Q: The starting design is an antibody Fv against a bacterial DNA-binding HTH (helix-turn-helix) domain-containing protein.

Target: MVRELRGVIRAMARSSDRPREERRPSLREIAGRAAAEAERQAIRLALQATRGNKSEAARLLRVDYKTLHVKIKQFGISAEQFRQS

Starting design: VH: QVQLVQSGAEVKKPGASVKVSCKASGYTFTDYTMNWVRQAPRQGLEWMGMINPYVGDTRYAQKFKDRVTMTRDTSTSTVYMELSSLRSEDTAVYYCARYYFNSESGEYIAYWGQGTLVTVSS VL: DIVMTQTPLSLSVTPGQPASISCRSSESRDDDDDGFIIYWYLHKPGQPPQLLIYLDSNRLSGVPDRFSGSGSGTDFTLKISRVEAEDVGVYYCMQDTEYLNTFGGGTKVEIK

Computed backbone of the complex, before any changes:
């Protein structure tokens, strides 16, 4: 846990620049990024399992359809890509 | 702490192009789509399109699809909107915008750039 | 593209009186289980657009409860139960589909 969090902090610092005149990410920012990533992956997996059917994906994720619609667009996920196969 | 900072006002002649920038900070740039909206004095609000900064794919409103190009630079966390073949009707304030939605708390936040005035005059 | 028609084009309202703004889609979606999803914006000169209502009827945090959104299918309404001076501006609906967004033509609200 601590070692992984330090690795995340270092990766964030390297992706910005050296020297560091900018703030390092706060704990809240680190947690927010992790939550966004988990949510994005869960949505992608649900869309994959339902072949892009948003209503069924919302049912799998236990969220209402309109909520899933907003999240899909917020993250830039293309549900259409999961329908084409 | 989220900020969207746009490039400055521009004056263009008909037939020219304009490229407006929107630099994002305070969040993971590639995680969220960026929208472009303009406000013309006589035409109201118009949604121009959106870009997914992670892969760079775009969707454009039909009205603009032949004249607009949206791109991004992930190394600078900046989105660009270029509008070509400018006409006087393109005089407007151009905004970049993104939103954040947390369905558990009900929190919905719309983040807007400060706007960029583009004036097209002969 | 979908056309969103707002009525009226303008309203002149006595302070404290109600206002009602209609937004109608040009397309019928009889077999659509998704329907249209509507947002309501207020635009005041010199400011970015201000989102008031998201997902048809949900008020943004900090938006007074005198604002309410309703409707379904192709017909949607924004109501202001008691118009105040700070409510002056141009109101826009915006539809939200998987691919595109479209603003209505706007409704100007003024104080009489």
């Amino acid at each position: 846990m601590v070692r992984e969090l330090r690795g995340v902090i270092r990766a964030m610092a390297r992706s910005s620049d050296r020297p560091r005149e900018e703030r390092r990410p706060s704990l809240r920012e680190i947690a927010g990024r992790a939550a966004a990533e988990a949510e994005r992956q869960a949505i992608r997996l649900a869309l994959q399992a339902t072949r892009g059917n948003k209503s069924e994906a919302a049912r799998l994720l236990r969220v209402d359809y309109k909520t899933l619609h907003v999240k899909i667009k917020q993250f830039g996920i293309s549900a259409e890509q999961f329908r084409q196969s | 702490q989220v900020q969207l900072v746009q490039s400055g006002a521009e004056v263009k002649k008909p037939g020219a192009s304009v490229k407006v920038s929107c630099k994002a900070s305070g969040y993971t740039f590639t995680d969220y789509t960026m929208n472009w909206v303009r406000q013309a004095p006589r035409q109201g609000l118009e949604w121009m399109g959106m870009i997914n900064p992670y892969v760079g794919d775009t969707r454009y409103a039909q009205k603009f699809k032949d004249r607009v190009t949206m791109t991004r630079d992930t190394s600078t966390s900046t989105v660009y909107m270029e509008l070509s073949s400018l006409r006087s009707e393109d005089t407007a304030v151009y905004y970049c915008a993104r939103y954040y939605f947390n369905s558990e708390s009900g929190e919905y936040i719309a983040y807007w750039g400060q706007g960029t005035l583009v004036t097209v005059s002969s | 593209d979908i056309v969103m028609t707002q009525t009226p084009l303008s309203l002149s309202v006595t302070p404290g009186q109600p206002a009602s703004i209609s937004c109608r889609s040009s397309e019928s979606r009889d077999d659509d289980d998704d329907g249209f999803i509507i947002y309501w914006y207020l635009h005041k000169p010199g400011q970015p657009p201000q989102l008031l209502i998201y997902l048809d009827s949900n008020r943004l945090s900090g938006v007074p409860d005198r604002f309410s959104g309703s409707g379904s299918g192709t017909d949607f309404t924004l109501k202001i139960s008691r118009v105040e001076a700070e409510d002056v501006g141009v109101y826009y609906c915006m539809q939200d589909t998987e691919y595109l967004n479209t603003f209505g033509g706007g409704t100007k609200v003024e104080i009489k």

How does it sit on the target?

A: Every structure and outcome here comes from comparing computed predictions, and none is measured. Binder residues carry HC or LC, for heavy or light chain, and unprefixed residues are the target's. Numbering is sequential along each chain.

The binder gathers around the helical stretch from Lys66 to Phe75. HC Tyr99 and HC Phe101 lie against Val70, LC Ile37 and LC Leu55 cover Lys66, and LC Asp96 pairs with Lys73. HC Asn52 meets the loop at Gly76, and outlying salt bridges reach Arg40, Lys54, Glu80 and Arg83. This design begins as the current lead.

Q: What does HC Tyr99Asn do to the strength of the complex?

A: It is predicted to weaken it greatly. The tyrosine, in CDR-H3, rests against Val70 and Gln74 and hydrogen-bonds to the Gln74 backbone. Asparagine is probably too short to do the same, though the variant cannot be placed reliably enough to tell.

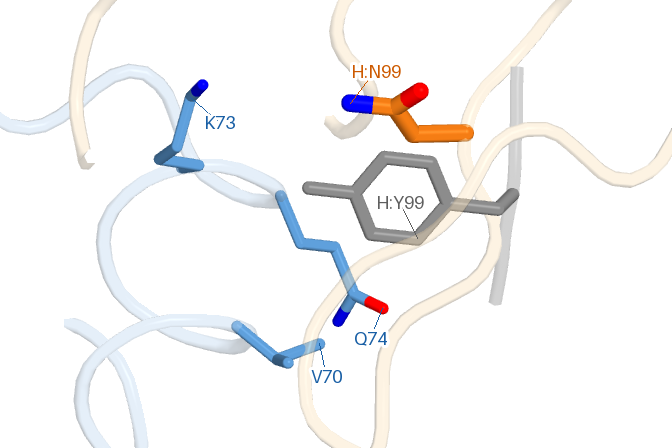
HC Tyr99Asn is overlaid on the earlier pose, with the old side chain gray, the new one orange, and target Val70, Lys73 and Gln74 blue. Only one of the repeated predictions is pictured each time, with dashes for its possible hydrogen bonds; only those that persist from model to model count as bonds in the text.

Q: Is HC Asn52Leu deleterious to binding?

A: Yes, severely so in the prediction. Leucine still touches Gly76 from CDR-H2, but it has no amide to hydrogen-bond to that backbone. LC Asp96 also loses its packing against His69 and Lys73. This loop seems to need a polar partner.

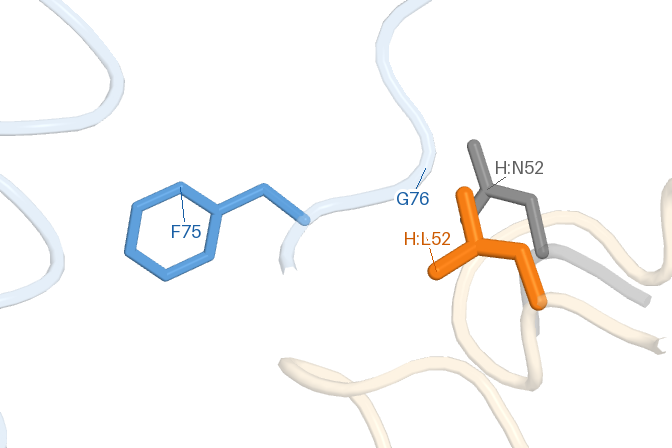
HC Asn52Leu is shown beside target Phe75 and Gly76.

Q: Is the design with HC Thr33Ala, LC Asp56Asn, LC Glu98Arg and LC Asn101Met a stronger binder than the current lead?

A: No, it is predicted to be weaker. LC Asn56 gives up the salt bridge to Lys66, while LC Arg98 loses those to Lys54 and Arg83 and puts a positive charge near Arg83. HC Ala33 and LC Met101 drop hydrogen bonds to Lys73. Removing partners from these basic residues probably hurts, but no single mutation can be blamed.

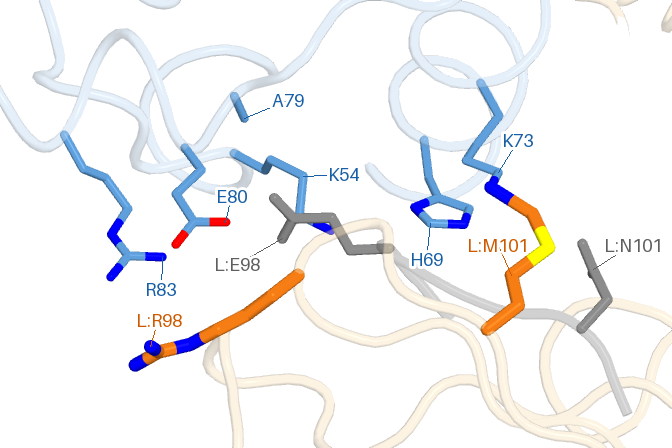
LC Glu98Arg and LC Asn101Met are shown with target residues including Lys54, Lys73 and Arg83.

Q: Suppose HC Thr33Asn, HC Tyr99Phe, HC Tyr100Trp and LC Gly35Gln were present. Would this become a poorer binder?

A: Yes, a poorer one is expected. HC Asn33 keeps the threonine's hydrogen bonds, HC Trp100 only grazes Gln74 as before, and LC Gln35 newly reaches Tyr65. HC Phe99, lacking the hydroxyl, loses the bond to the Gln74 backbone and also leaves Val70. That makes it the likeliest cause, though it is not isolated.

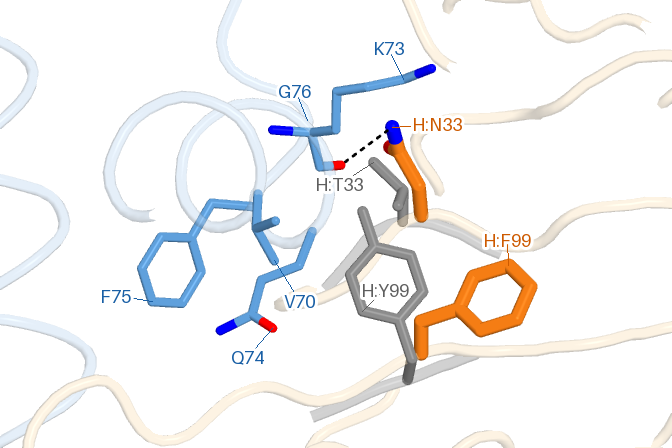
HC Thr33Asn and HC Tyr99Phe are shown with target Val70 and Lys73 through Gly76.

Q: What do HC Asp31Val, LC Thr97His, LC Glu98Trp and LC Tyr99Lys do to affinity?

A: They lower the predicted affinity. HC Val31 trades the Arg40 salt bridge for contact with Ala36 and Phe75. LC Trp98 trades its bridges for packing around Tyr65 and His69, LC Lys99 pairs with Glu80, and LC His97 keeps the backbone bond to Lys73. The gains apparently cannot offset the lost charge pairs and the withdrawal of HC Tyr99 from Val70.

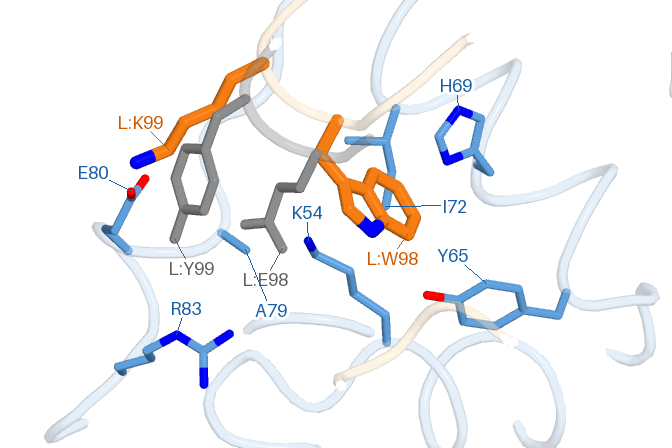
LC Glu98Trp and LC Tyr99Lys are shown with target residues including Lys54, Tyr65, His69 and Glu80.

Q: What does LC Tyr39Met do to the strength of the complex?

A: It weakens the modelled complex. This CDR-L1 tyrosine only brushes Val70, and methionine makes no lasting contact. However, HC Tyr99 loses its hold on Val70 and Gln74, even as HC Tyr108 reaches Val70. LC Tyr39 may therefore help position CDR-H3.

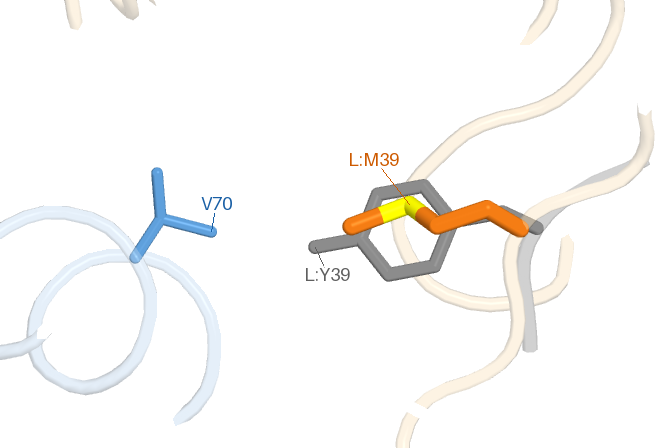
LC Tyr39Met is shown near target Val70.

Q: Is LC Tyr99Asp deleterious to binding?

A: No, it is predicted to be neutral, and the current lead stays. The CDR-L3 tyrosine touches and hydrogen-bonds to Glu80, whereas aspartate engages nothing consistently. That contact appears dispensable.

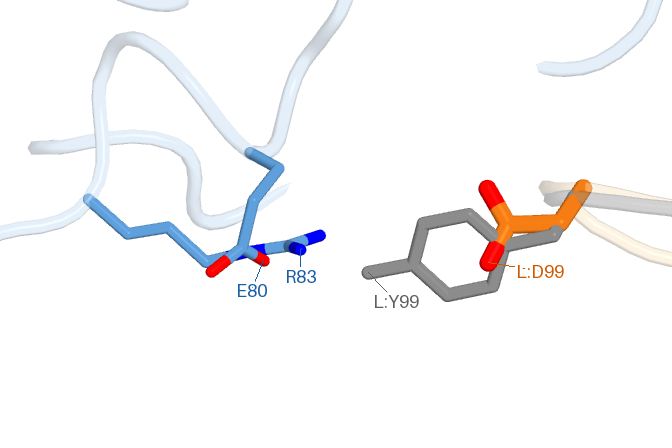
LC Tyr99Asp is shown with target Glu80 and Arg83.

Q: Is the HC Asp31Met variant a stronger binder than the current lead?

A: No, it is computed to be equivalent, and is not kept. The CDR-H1 aspartate pairs with Arg40 but sits near the like-charged Glu37. Methionine sheds both attraction and repulsion and lies against Ala36, Glu37, Arg40 and Phe75, plausibly an even trade.

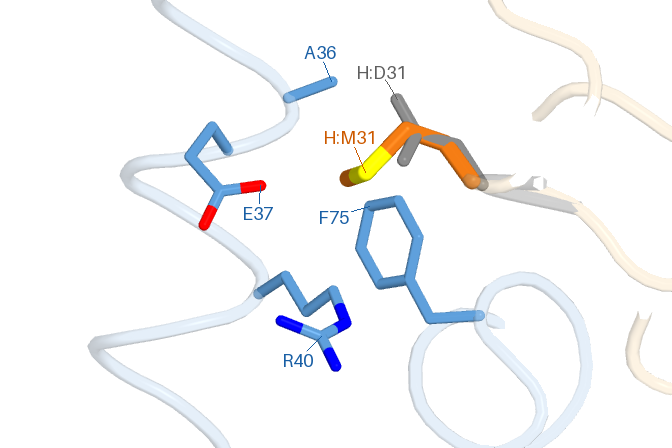
HC Asp31Met is shown with target Ala36, Glu37, Arg40 and Phe75.

Q: Suppose HC Phe101Asp were present. Would binding be poorer?

A: Yes, the prediction is poorer. The CDR-H3 ring covers Thr67 and Val70, while its backbone hydrogen-bonds to Lys71 and Gln74. Aspartate holds none of this, and HC Tyr99 slips off Val70 too. A small charged group is probably a poor match for the nonpolar valine.

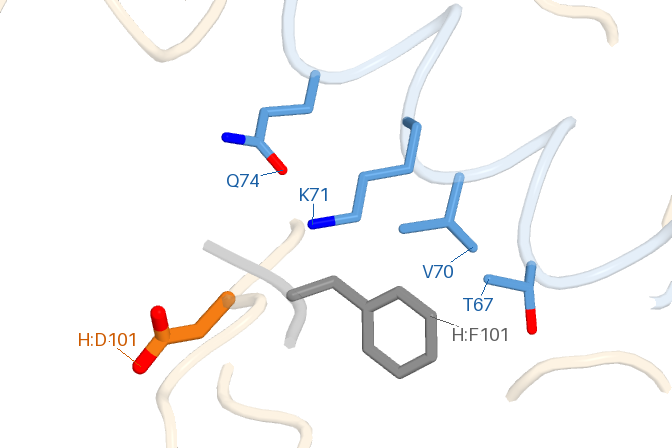
HC Phe101Asp is shown with target Thr67, Val70, Lys71 and Gln74.

Q: What does HC Tyr99Leu do to affinity?

A: It lowers the computed affinity. Leucine keeps neither the Val70 nor the Gln74 contact, and HC Phe101 loses its backbone bond to Lys71. Hydrophobicity alone seems insufficient. The substitutions so far suggest that this position uses both tyrosine's reach and its hydroxyl.

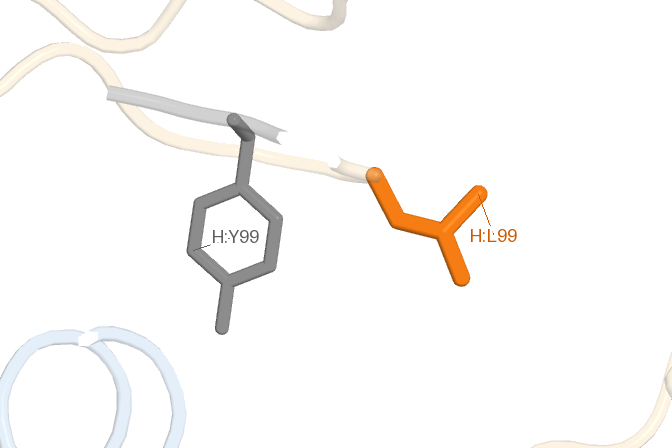
HC Tyr99Leu is shown with the old binder overlaid on the new pose.

Q: What does LC Gly35Pro do to the strength of the complex?

A: It is predicted to strengthen it, and this design becomes the current lead. Glycine has no stable contact, whereas proline settles against Tyr65. The pose shifts, bringing LC Asp33 to Asn53 and Lys54 and taking LC Ile37 off Lys66. Proline stacks well on aromatic rings and may also stiffen CDR-L1.

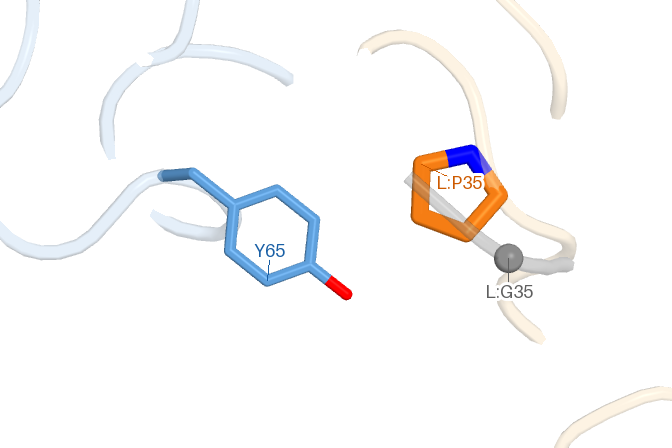
LC Gly35Pro is shown beside target Tyr65.

Q: Is adding HC Thr33Ala, HC Tyr54Glu, LC Ile37Phe and LC Thr97Ser deleterious to binding?

A: No, it is predicted to be advantageous, and all four join the current lead. HC Glu54 forms salt bridges with Arg40 and Arg44, where tyrosine had no regular partner. LC Phe37 spreads across Tyr65, Lys66 and His69, where isoleucine reached only His69. HC Ala33 loses its bond to Lys73 but keeps its backbone bond to Gln74, and LC Ser97 keeps its own to Lys73.

The pose shifts again, with HC Tyr108 meeting Val70 and LC Asp33 letting go. The new charge pairs and wider aromatic contact are plausible causes, but their shares cannot be separated.

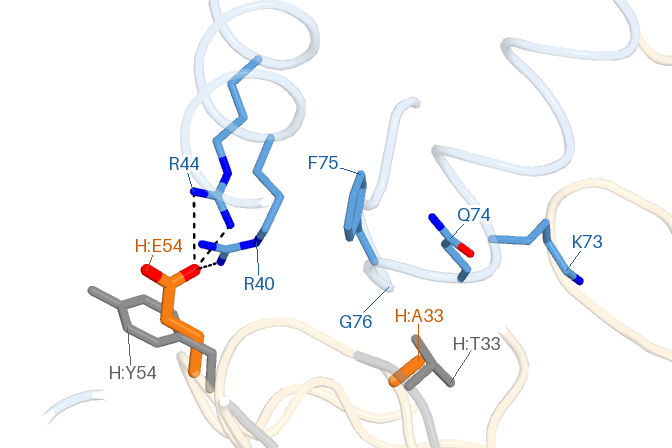
HC Thr33Ala and HC Tyr54Glu are shown with target Arg40, Arg44 and Lys73 through Gly76.

Q: Is the HC Phe101Tyr variant a stronger binder than the current lead?

A: No, it is modelled as equivalent, so phenylalanine stays. Tyrosine loses Thr67 but retains Val70 and the backbone bonds to Lys71 and Gln74. Set beside the aspartate result, this suggests that the ring matters and an added hydroxyl is tolerated.

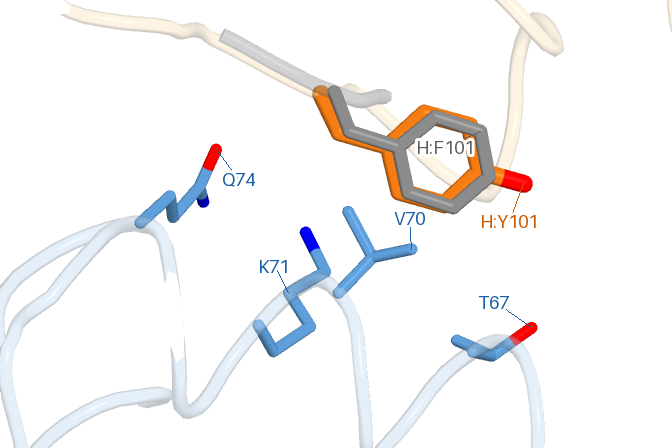
HC Phe101Tyr is shown with target Thr67, Val70, Lys71 and Gln74.

Q: Suppose HC Asn52His, HC Glu54Tyr, HC Tyr99Asn and LC Leu55Trp were present. Would this become a poorer binder?

A: Yes, a far poorer one is predicted. No trustworthy pose emerges, so only the old contacts offer clues. The mutations replace the partner of Gly76, the acid facing Arg40 and Arg44, and the leucine against Lys66 and Val70. HC Tyr99Asn is very damaging alone in the starting design, although in the current lead that tyrosine only skims Gln74.

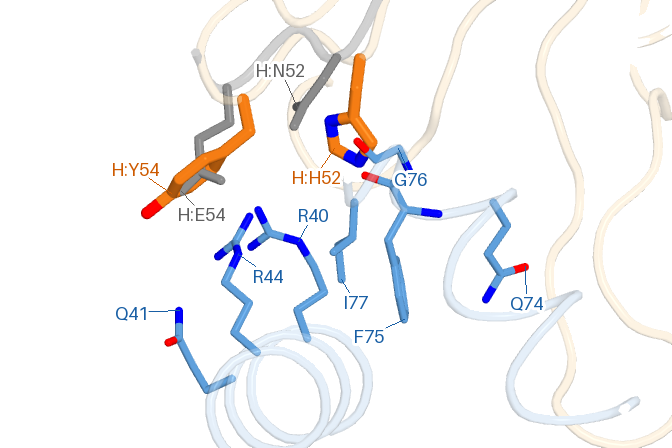
HC Asn52His and HC Glu54Tyr are overlaid on the earlier pose, near target residues including Arg40, Arg44 and Gly76.

Q: What does LC Ile38Val do to affinity?

A: Nothing meaningful; predicted affinity holds steady, and the current lead is unchanged. Neither side chain engages the target from this CDR-L1 position, so trimming a methyl group apparently matters little.

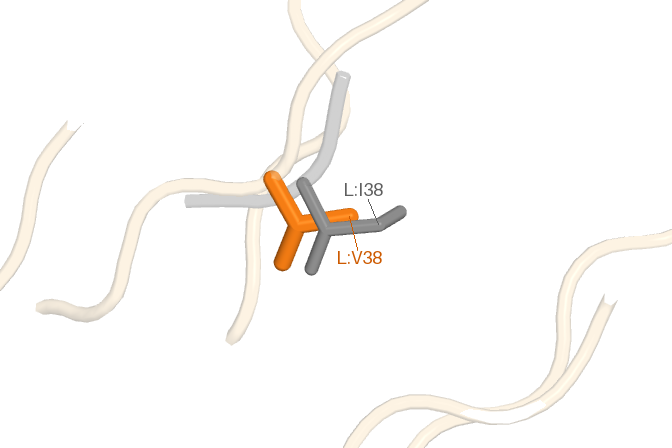
LC Ile38Val is shown with no target residue close enough to draw.

Q: What do HC Asn52Ser, HC Arg59Glu, HC Phe101Tyr and LC Asp34Gly do to the strength of the complex?

A: They are expected to weaken it. HC Ser52 preserves the Gly76 hydrogen bond, HC Tyr101 keeps the phenylalanine's contacts, and HC Glu59 loses only glancing ones with Ser78 and Glu80. LC Gly34 gives up a salt bridge to Lys54, while LC Glu98 also loses Lys54 and LC Pro35 leaves Tyr65. A loosened CDR-L1 is a reasonable but unproven explanation.

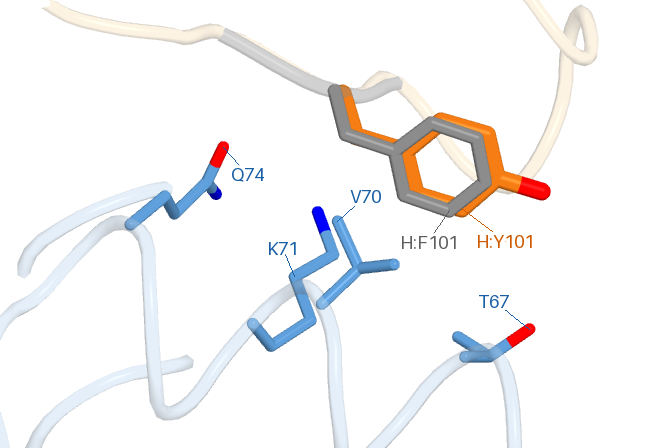
HC Phe101Tyr is shown in this combination with target Thr67, Val70, Lys71 and Gln74.

Q: Are HC Tyr108Arg, LC Asp34Asn, LC Leu55Arg and LC Leu100Ile together deleterious to binding?

A: Yes, highly deleterious by prediction, and the binder's placement becomes uncertain. In the current lead, HC Tyr108 and LC Leu55 cover Val70, LC Asp34 pairs with Lys54, and LC Leu100 hardly reaches Lys73. Arginines would probably bring positive charge to a nonpolar patch flanked by lysines, while the asparagine removes an attracting charge.

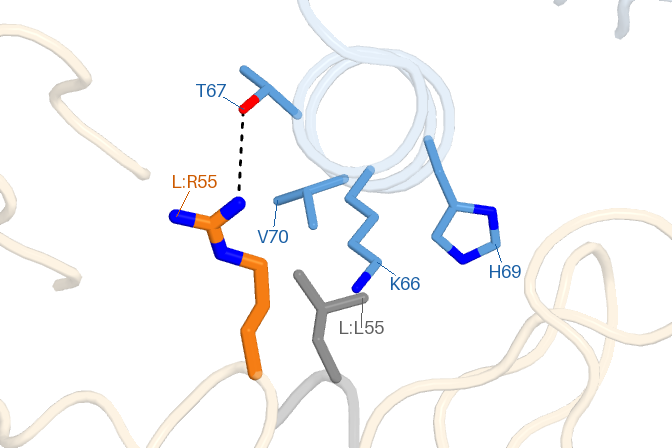
LC Leu55Arg is shown with target Lys66, Thr67, His69 and Val70.

Q: Which design comes out best overall?

A: The one carrying HC Thr33Ala, HC Tyr54Glu, LC Gly35Pro, LC Ile37Phe and LC Thr97Ser. It is predicted to bind far better than the start, with a confidently modelled interface.

Final design: VH: QVQLVQSGAEVKKPGASVKVSCKASGYTFTDYAMNWVRQAPRQGLEWMGMINPEVGDTRYAQKFKDRVTMTRDTSTSTVYMELSSLRSEDTAVYYCARYYFNSESGEYIAYWGQGTLVTVSS VL: DIVMTQTPLSLSVTPGQPASISCRSSESRDDDDDPFFIYWYLHKPGQPPQLLIYLDSNRLSGVPDRFSGSGSGTDFTLKISRVEAEDVGVYYCMQDSEYLNTFGGGTKVEIK

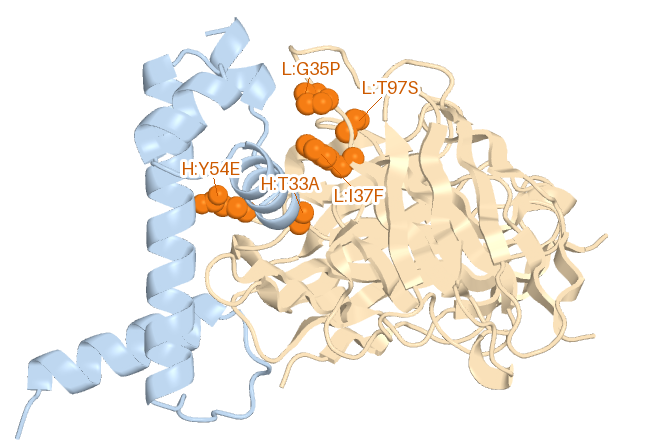
The whole final complex is shown with the target pale blue, the binder pale orange, and side chains that differ from the start as orange spheres.

Q: What does this target want from a binder?

A: The predictions favor aromatic and nonpolar cover along the central helix. That means a ring at HC position 101, joined at Val70 by HC Tyr108 and LC Leu55, with LC Pro35 and LC Phe37 against Tyr65. Only the proline's gain is isolated as a single mutation.

Around that patch, they favor acids facing the target's basic residues: HC Glu54 for Arg40 and Arg44, LC Asp96 for Lys73, LC Asp34 for Lys54, and LC Glu98 for Lys54 and Arg83. HC position 52 appears to need a small polar side chain that can hydrogen-bond to the Gly76 backbone. HC Tyr99 and LC Tyr39 are worth keeping despite little direct contact in the final design, while HC position 31 and LC positions 38 and 99 show some tolerance.

They disfavor charged side chains against Val70, replacing HC Tyr99, and giving up the Gly76 hydrogen bond or the acids beside Lys54.